Shaping an antibody to the surface of an alpha/beta hydrolase

How can an antibody cover a patch of largely greasy side chains while accommodating the polar groups scattered among them? That is the problem posed by this site on an alpha/beta hydrolase from Xanthomonadaceae. The binder is an antibody Fv, numbered sequentially along each chain. Every structure and binding outcome here is a prediction, with no experimental affinity data behind it.

The target sequence is: MRREVSQLGDVPARLQRLLGLAQAAAQRGPVVLAGSSLGAYIAAQVSLQVPVRGLFLMVPPTRMGWMPALDAAPVPISIVHAWHDELIPAAEVIAWAQARAARLLLVDDMHRLGGHVEASARAFAELLETL

The starting antibody is: VH: EVQLLESGGGLVQPGGSLRLSCAASGFTFSSYAMNWVRQAPGKGLEWVSSIDDIFDIPYYADSLKGRFTISRDNSKNTLYLQMNSLRAEDTAVYYCARIEGVSTDIWGQGTLVTVSS VL: QSVLTQPPSASGTPGQRVTISCTGTSSNSGFYSGVSWYQQLPGTAPKLLIYGDNKRPSGVPNRFSGSKSGTSASLAISGLRSEDFADYYCGTVDIGKFEIVFGGGTRLEIK

A model of the two together, with the target as the first chain:
């Protein structure tokens, strides 16, 4: 299973790079996309264009002004979010996850998720085991 | 009532610089993405730049990269456009505009920038 | 490079219905947002008429309507009035490039 992770950098270039990588990887086998924050938004958008087996989204922005609201392919989705996220209200992520029956782990943290690196890694591994 | 008031336009020589300001009132400025859209005399609308409300990430039309900088000061309810290395083709009315969802829902009256020798 | 194509002009008589087309509003890659339409009366700033392909903001009369099919969007104006003399622009977001794109505009003449 191919794994592609969105990273920091020039935002339009990052989307185009992830799209290209995901397209190439999908020709060689099943693909899972993962991303954090803006990277989660990008991964979800790419899933609408490239067939993927699953999505792992950390602190996803449910809205991003001037861009369409967060949307994703109808595939298994696992989310890690923070109760005290100062940028993206947890209530919005809860509603988004509920509408899609996505797996959601909420942790006692803020947008950076700095105190929960191991919990996030375990959540990602659990998603991969279900695919 | 929602208002956007642009200022800072005027006459400038090629190669010069100009800073536009946009004063916002009547809404929670920090909760909205904002943009600049320009219109050269007798021409259509051309997107210049946007800045989001979550991450304050700026975005620019490709033809303007490196010359223009969008910024915002939420404490002053003000949007800015710094324009450097100006050219004659930058002559236009510059509109400050609010974004709701993916649409530009509120427009200022515009400020004219003229780039001429 | 995203391009939205509109006819440069359209015309009608009072009471008629006209449509203004906007082509290129979606690509085969599917990275465009919903379509907006803007009215610009002579000497004034643009005003939002239609968002999300077919929705009207408060205060816009229902004789303005929008639709989208495939790569084309249309603005329809029924019951034309002399005050509808304006330029009309379609707009969308190119999600793949993080850009706002406007059509070239259509000048509507009322004869």
């Amino acid at each position: 299973m191919r794994r592609e992770v969105s990273q920091l950098g020039d935002v339009p270039a990052r989307l185009q790079r992830l799209l290209g990588l995901a397209q190439a990887a999908a020709q060689r086998g099943p693909v899972v996309l993962a991303g954090s924050s803006l990277g989660a938004y990008i991964a979800a958008q790419v899933s609408l264009q490239v067939p993927v087996r699953g999505l792992f989204l950390m602190v996803p922005p449910t809205r991003m002004g001037w861009m369409p609201a967060l949307d994703a392919a109808p595939v298994p989705i696992s989310i890690v979010h923070a109760w005290h996220d100062e940028l993206i209200p947890a209530a919005e992520v809860i509603a988004w996850a509920q509408a899609r029956a996505a797996r959601l782990l909420l942790v006692d943290d803020m947008h950076r998720l700095g105190g929960h690196v191991e919990a996030s890694a375990r959540a990602f591994a659990e998603l991969l085991e279900t695919l | 009532e929602v208002q956007l008031l642009e200022s800072g336009g005027g006459l400038v020589q090629p190669g010069g610089s100009l800073r536009l300001s946009c004063a916002a009132s009547g809404f929670t400025f920090s909760s909205y993405a904002m943009n600049w859209v320009r219109q050269a005399p007798g021409k259509g609308l051309e997107w210049v730049s946007s800045i989001d409300d979550i991450f304050d990430i700026p975005y620019y039309a490709d033809s303007l990269k490196g010359r223009f900088t969008i910024s915002r000061d939420n404490s002053k309810n003000t949007l800015y456009l710094q324009m450097n290395s100006l050219r004659a083709e930058d002559t236009a009315v510059y509109y400050c505009a609010r974004i709701e969802g993916v649409s530009t829902d509120i427009w200022g009256q515009g400020t004219l920038v003229t780039v001429s020798s | 490079q995203s391009v939205l194509t509109q006819p440069p002009s359209a015309s009608g008589t009072p009471g008629q219905r006209v449509t203004i087309s906007c082509t290129g509003t979606s690509s085969n890659s599917g990275f465009y947002s919903g379509v907006s339409w803007y009215q610009q009366l002579p000497g004034t700033a643009p005003k939002l008429l239609i968002y999300g392909d077919n929705k009207r903001p408060s205060g816009v009369p229902n004789r303005f309507s929008g639709s989208k099919s495939g790569t084309s969007a249309s603005l329809a104006i029924s019951g034309l009035r002399s005050e509808d003399f304006a330029d009309y622009y379609c707009g969308t977001v190119d999600i793949g490039k993080f850009e706002i794109v406007f059509g070239g505009g259509t000048r509507l003449e009322i004869k």

Antibody residues are marked heavy or light, and unmarked residues belong to the target. Initially, both chains surround Trp66, in a loop that includes Met64, Met67 and Pro68. The light chain also meets helical residues such as Leu15 and Gln49. Each mutant is compared with the parent sequence, meaning the best design so far.

What happens when heavy F55V is combined with light S33P? The predicted effect is strongly negative. Heavy Phe55 lies against Pro61, Met64 and Leu87, while light Ser33 only grazes Pro68. The mutant cannot be placed reliably, so its contacts are unknown. Valine may be too short to replace the ring, though proline could also distort light CDR1.

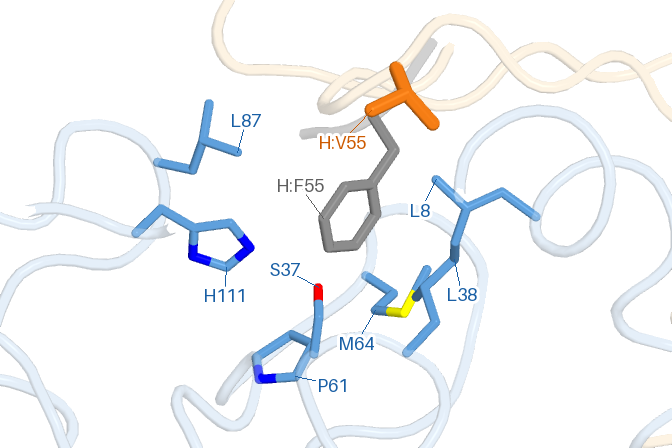
Heavy F55V near Pro61, Met64 and Leu87, with the old side chain gray, the new one orange and target residues blue. Here and below, any dashes link polar atoms that lie close in one sampled model; some don't hold up in repeat predictions, and the text doesn't count them.

How do heavy A33H and light F31L fare together? This mutant is a much poorer predicted binder, with no dependable model of the complex. In the parent, heavy Ala33 fits against Gly65 and Trp66, and light Phe31 covers Leu15, Leu19 and Gln49. Histidine may crowd the first spot, or leucine may underfill the second.

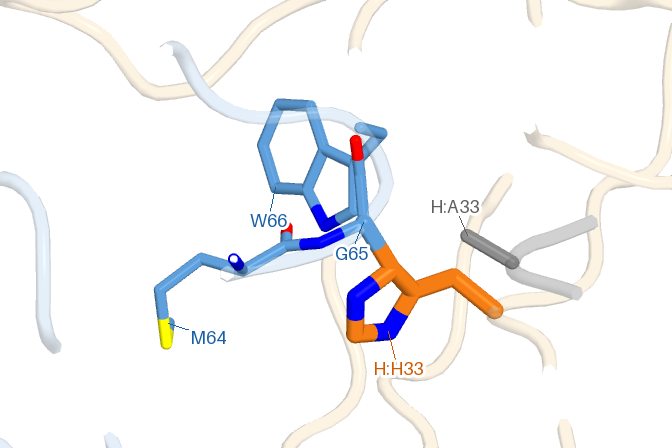
Heavy A33H beside Met64, Gly65 and Trp66.

What about heavy F55P with light K97M? The modelled interaction gets far weaker, and the binding arrangement is again uncertain. Light Lys97 has only a glancing contact with Pro12 to lose, whereas heavy Phe55 has its hydrophobic patch. Both mutants lacking that ring fare badly, which suggests it matters, although each carries another substitution.

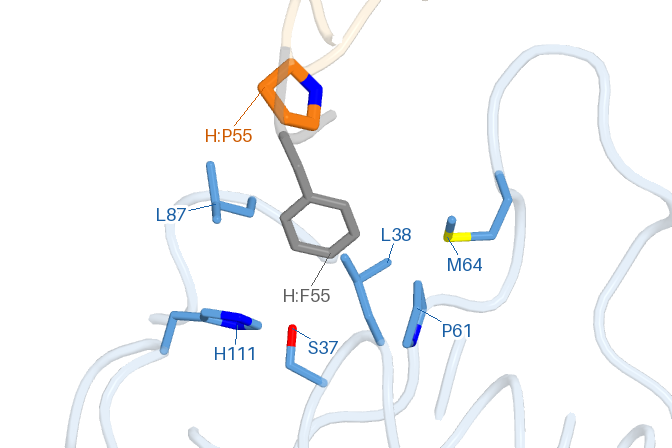
Heavy F55P with Pro61, Met64, Leu87 and neighboring target residues.

Where does heavy I54L plus light F98G lead? It gives a large drop in predicted binding. Heavy Leu54 meets Met64, where isoleucine only brushed Arg63 and Leu87. Light Phe98, however, nestled among Val11, Pro12, Leu15, Met64, Trp66 and Met67, and glycine merely skims Pro12 and Trp66. Losing the ring probably leaves a hydrophobic gap between helix and loop.

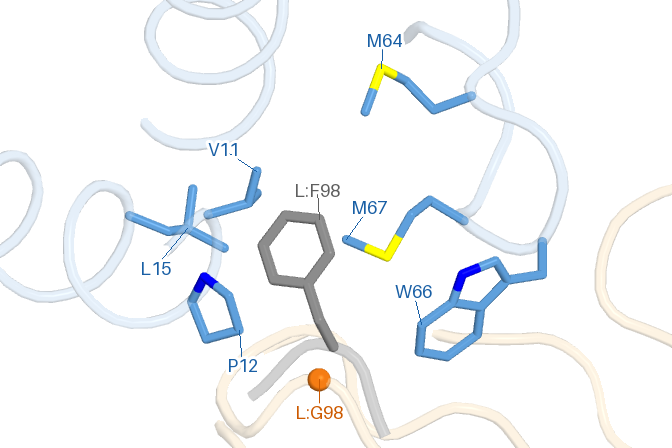
Light F98G amid Val11, Pro12, Leu15, Met64, Trp66 and Met67.

How does the interface respond to light K97R and light I100F? The predicted effect is sharply negative. Arginine grazes Pro12 as lysine did, and phenylalanine rests on Trp66 as isoleucine did. Light Val93 gains Trp66, while light Ile95 loses Gln45. The larger ring might shift light CDR3, but these contacts do little to explain so big a loss.

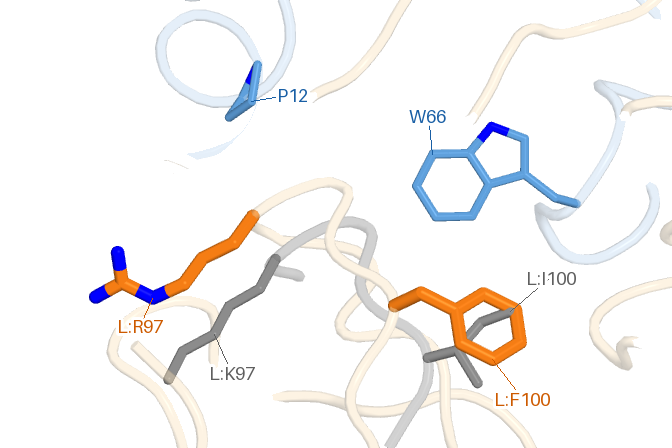
Light I100F and light K97R with Pro12 and Trp66.

What follows from heavy G101F and heavy V102T? Predicted binding is about the same, and the parent stays. Heavy Gly101 made a backbone hydrogen bond to Trp66, which gives way to faint contacts with Gly65, Trp66 and Met67. Threonine, close to valine in shape, still sits against Met67 and Pro68. The hydrogen bond appears dispensable.

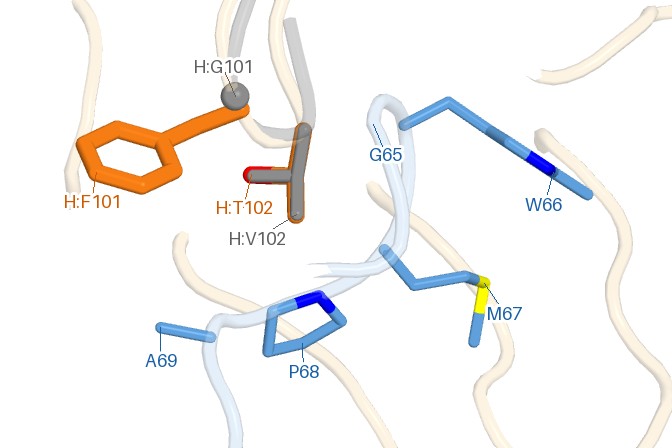
Heavy V102T and heavy G101F along the target loop from Gly65 to Ala69.

And if the substitutions are heavy G101V and heavy V102M? The modelled interaction gets weaker. Heavy Met102 retains Met67 and Pro68, but heavy Val101 has no lasting target contact. Heavy Asp53 also loses its hydrogen bond to the Gly65 backbone, and light Ile95 leaves Gln45. Since the previous mutant tolerates losing the Trp66 hydrogen bond, a wider shift in fit is the likelier cause.

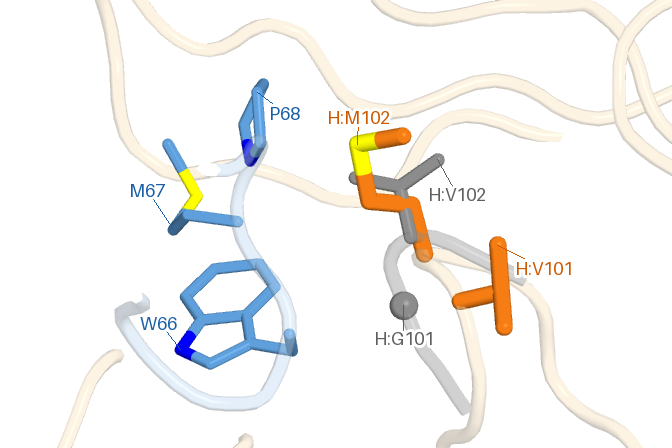
Heavy V102M and heavy G101V near Trp66, Met67 and Pro68.

What does heavy G101D do alongside light I95V? The mutant is a better predicted binder and becomes the parent sequence. Heavy Asp101 trades the Trp66 hydrogen bond for slight contact with Gly65, Trp66 and Met67, and heavy Asp53 loses its bond to Gly65. Light Val95 keeps Gln45, Met67 and Pro68, so a smaller branched side chain seems sufficient. The contacts do not account for the gain.

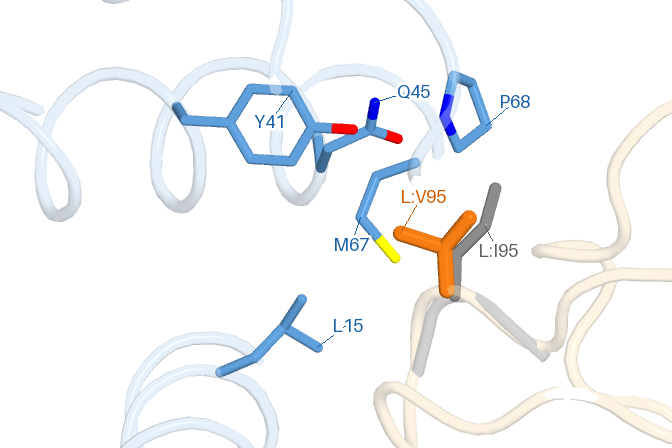
Light I95V among Leu15, Tyr41, Gln45, Met67 and Pro68.

How is a pair of lysines, heavy D53K and heavy I54K, received? The predicted effect is severely negative, and no trustworthy complex emerges. In the parent, heavy Asp53 forms a salt bridge with Arg63, and heavy Ile54 leans on the same arginine. Replacing both with positive charges plausibly turns attraction into repulsion.

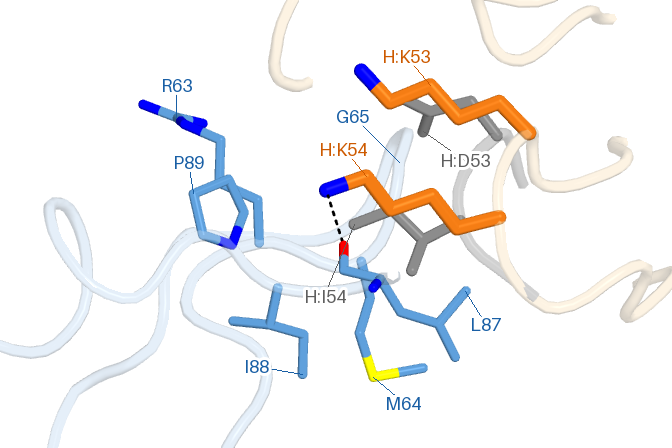
Heavy I54K and heavy D53K near Arg63, Met64 and Leu87.

What comes of light G30K with light E99Q? The predicted effect is essentially neutral, so neither is kept. Light Lys30 lacks glycine's backbone hydrogen bond to Gln49 and just brushes Leu48 and Gln49. Light Gln99 grazes Trp66 as glutamate did, while heavy Ile57 settles against Val11. Both substituted positions appear to have some latitude.

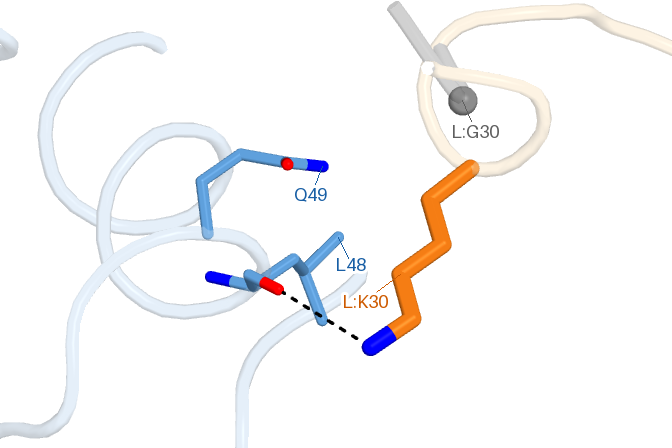
Light G30K beside Leu48 and Gln49, with the old binder laid onto the new pose.

What is the result of heavy I57F and light G96T? The modelled interaction becomes much weaker. Heavy Phe57 presses on Val11, where isoleucine lightly touched Val11 and Leu38, and light Thr96 preserves the backbone hydrogen bond to Gln16. Yet light Phe31 loses Leu15 and light Val95 loses Gln45. Added bulk at either position may push the light chain off the helices.

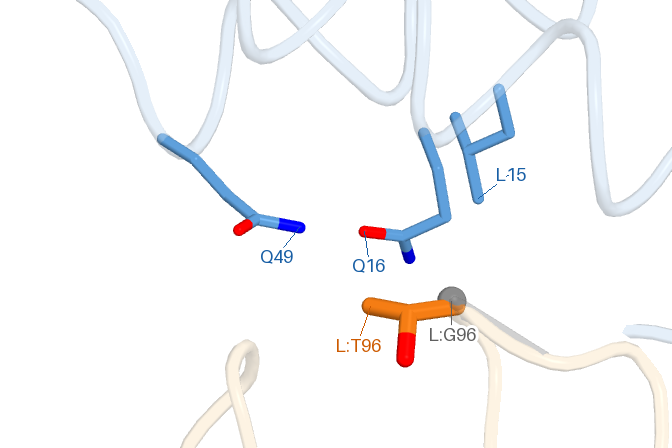
Light G96T near Leu15, Gln16 and Gln49.

How do light S29P and light G34D affect the complex? The predicted effect is positive, and both pass into the parent sequence. Light Ser29 barely reached Gln49, and neither new residue holds a steady target contact, so direct contacts offer no explanation. Replacing serine with proline, or glycine with aspartate, limits backbone freedom and might help organize light CDR1.

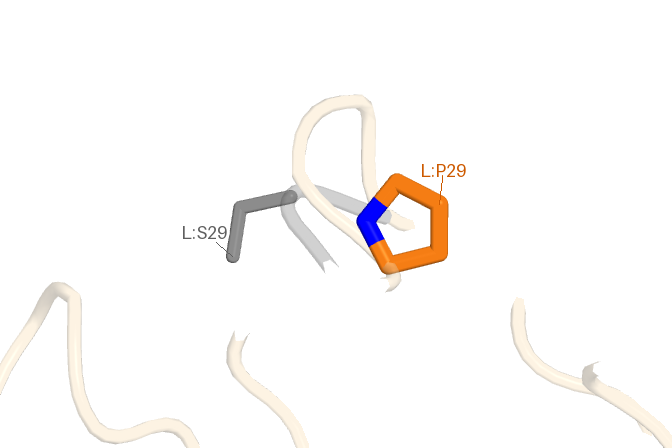
Light S29P, with no target residue close enough to be drawn.

What happens with heavy D52E and light F31P? This is a far poorer predicted binder. The longer heavy Glu52 makes fuller contact with Trp66 than aspartate did, but light Pro31 gives up Leu15, Leu19 and Gln49 altogether. Together with the earlier leucine mutant, this suggests that the helical surface needs the reach of the ring.

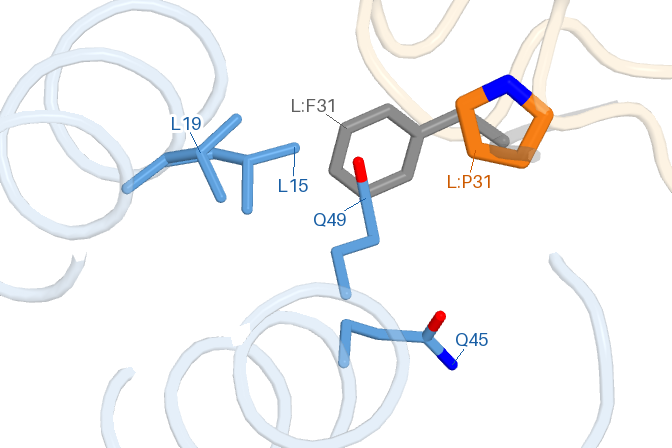
Light F31P with Leu15, Leu19, Gln45 and Gln49.

What do light G30D and light V95P bring? Predicted binding falls steeply. Light Asp30 loses the hydrogen bond to Gln49, as the tolerated lysine did, so that loss is probably not the main problem. Light Pro95 keeps Pro68 but drops Gln45 and Met67, and light Phe31 comes off Leu15 and Leu19. A regained salt bridge from heavy Asp53 to Arg63 apparently cannot offset the lost packing.

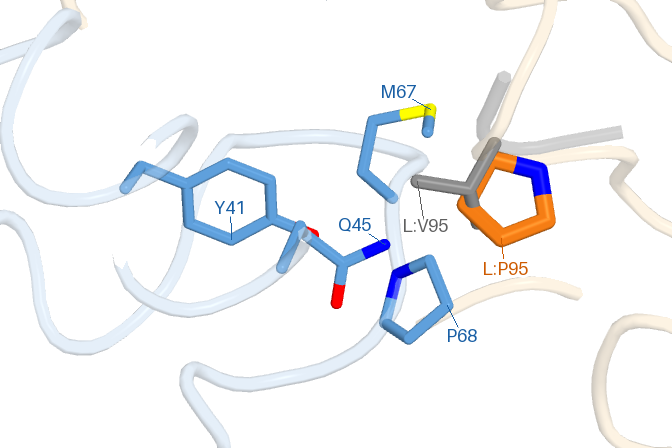
Light V95P near Tyr41, Gln45, Met67 and Pro68.

How does heavy T104R work out with light E99S? The modelled interaction gets stronger, making this the parent sequence. Heavy position 104 has no steady target contact before or after, and light Ser99 still only skims Trp66. Elsewhere, heavy Asp52 gains Trp66, heavy Phe55 gains Leu38 and heavy Asp101 gains Pro68. Heavy Trp47 leaves Trp66, and heavy Val102 leaves Met67 and Pro68. The benefit may come from this resettling, which either substitution could cause.

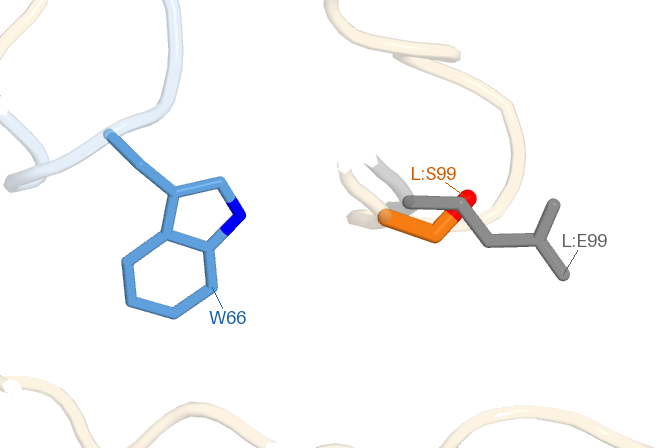
Light E99S beside Trp66.

What about light V93I together with light S99H? The predicted effect is negative, so the parent is retained. Light Ile93 contacts Trp66 and Met67 just as valine did, and light His99 loses serine's faint touch on Trp66. Both side chains are larger, so crowding is possible, but the contacts leave the cause unclear.

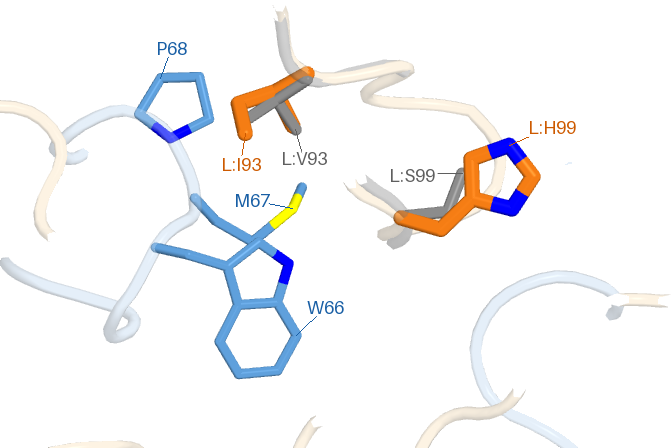
Light V93I and light S99H near Trp66, Met67 and Pro68.

The best design overall carries heavy G101D and T104R with light S29P, G34D, I95V and E99S. It is a far better predicted binder than the starting antibody, and its interface is modelled with confidence.

Its sequence is: VH: EVQLLESGGGLVQPGGSLRLSCAASGFTFSSYAMNWVRQAPGKGLEWVSSIDDIFDIPYYADSLKGRFTISRDNSKNTLYLQMNSLRAEDTAVYYCARIEDVSRDIWGQGTLVTVSS VL: QSVLTQPPSASGTPGQRVTISCTGTSSNPGFYSDVSWYQQLPGTAPKLLIYGDNKRPSGVPNRFSGSKSGTSASLAISGLRSEDFADYYCGTVDVGKFSIVFGGGTRLEIK

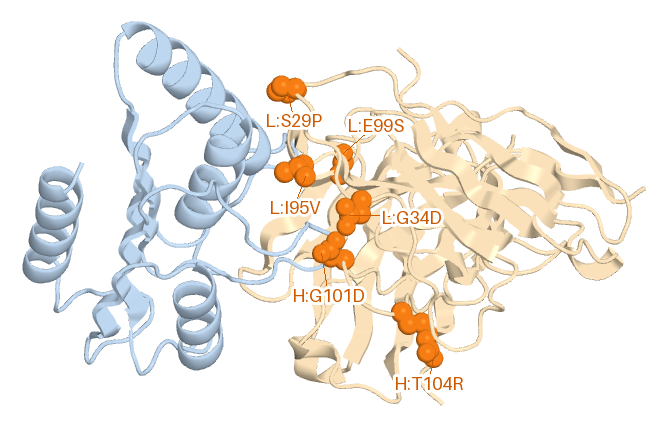
The whole final complex, with the target pale blue, the binder pale orange and side chains that differ from the start as orange spheres.

So what does this target want? The predictions favor an enclosure for Trp66, built from small residues at heavy Ala33, Ser50 and Asp52, the ring of heavy Tyr59, and aliphatic light Val93 and Ile100. Around it they favor phenylalanines: heavy Phe55 on Leu38, Pro61, Met64 and Leu87, light Phe31 on Leu15, Leu19 and Gln49, and light Phe98 among Val11, Pro12, Leu15, Tyr41 and Met67. Compact branched side chains complete the packing, with light Val95 on Gln45, Met67 and Pro68, and heavy Ile57 on Val11. The target's exposed backbone supplies polar partners, as heavy Asp101 hydrogen bonds to Gly65 and Ala69, and the light Phe98 backbone to Trp66.

Because every substitution is tested in a pair, individual roles remain inferences. Still, the predictions argue against shrinking those phenylalanines, enlarging heavy Ala33 or light Val93 and Ile100, placing positive charge near Arg63, or putting proline at positions that pack against the target. They favor preserving the aromatic core and adjusting the residues around it.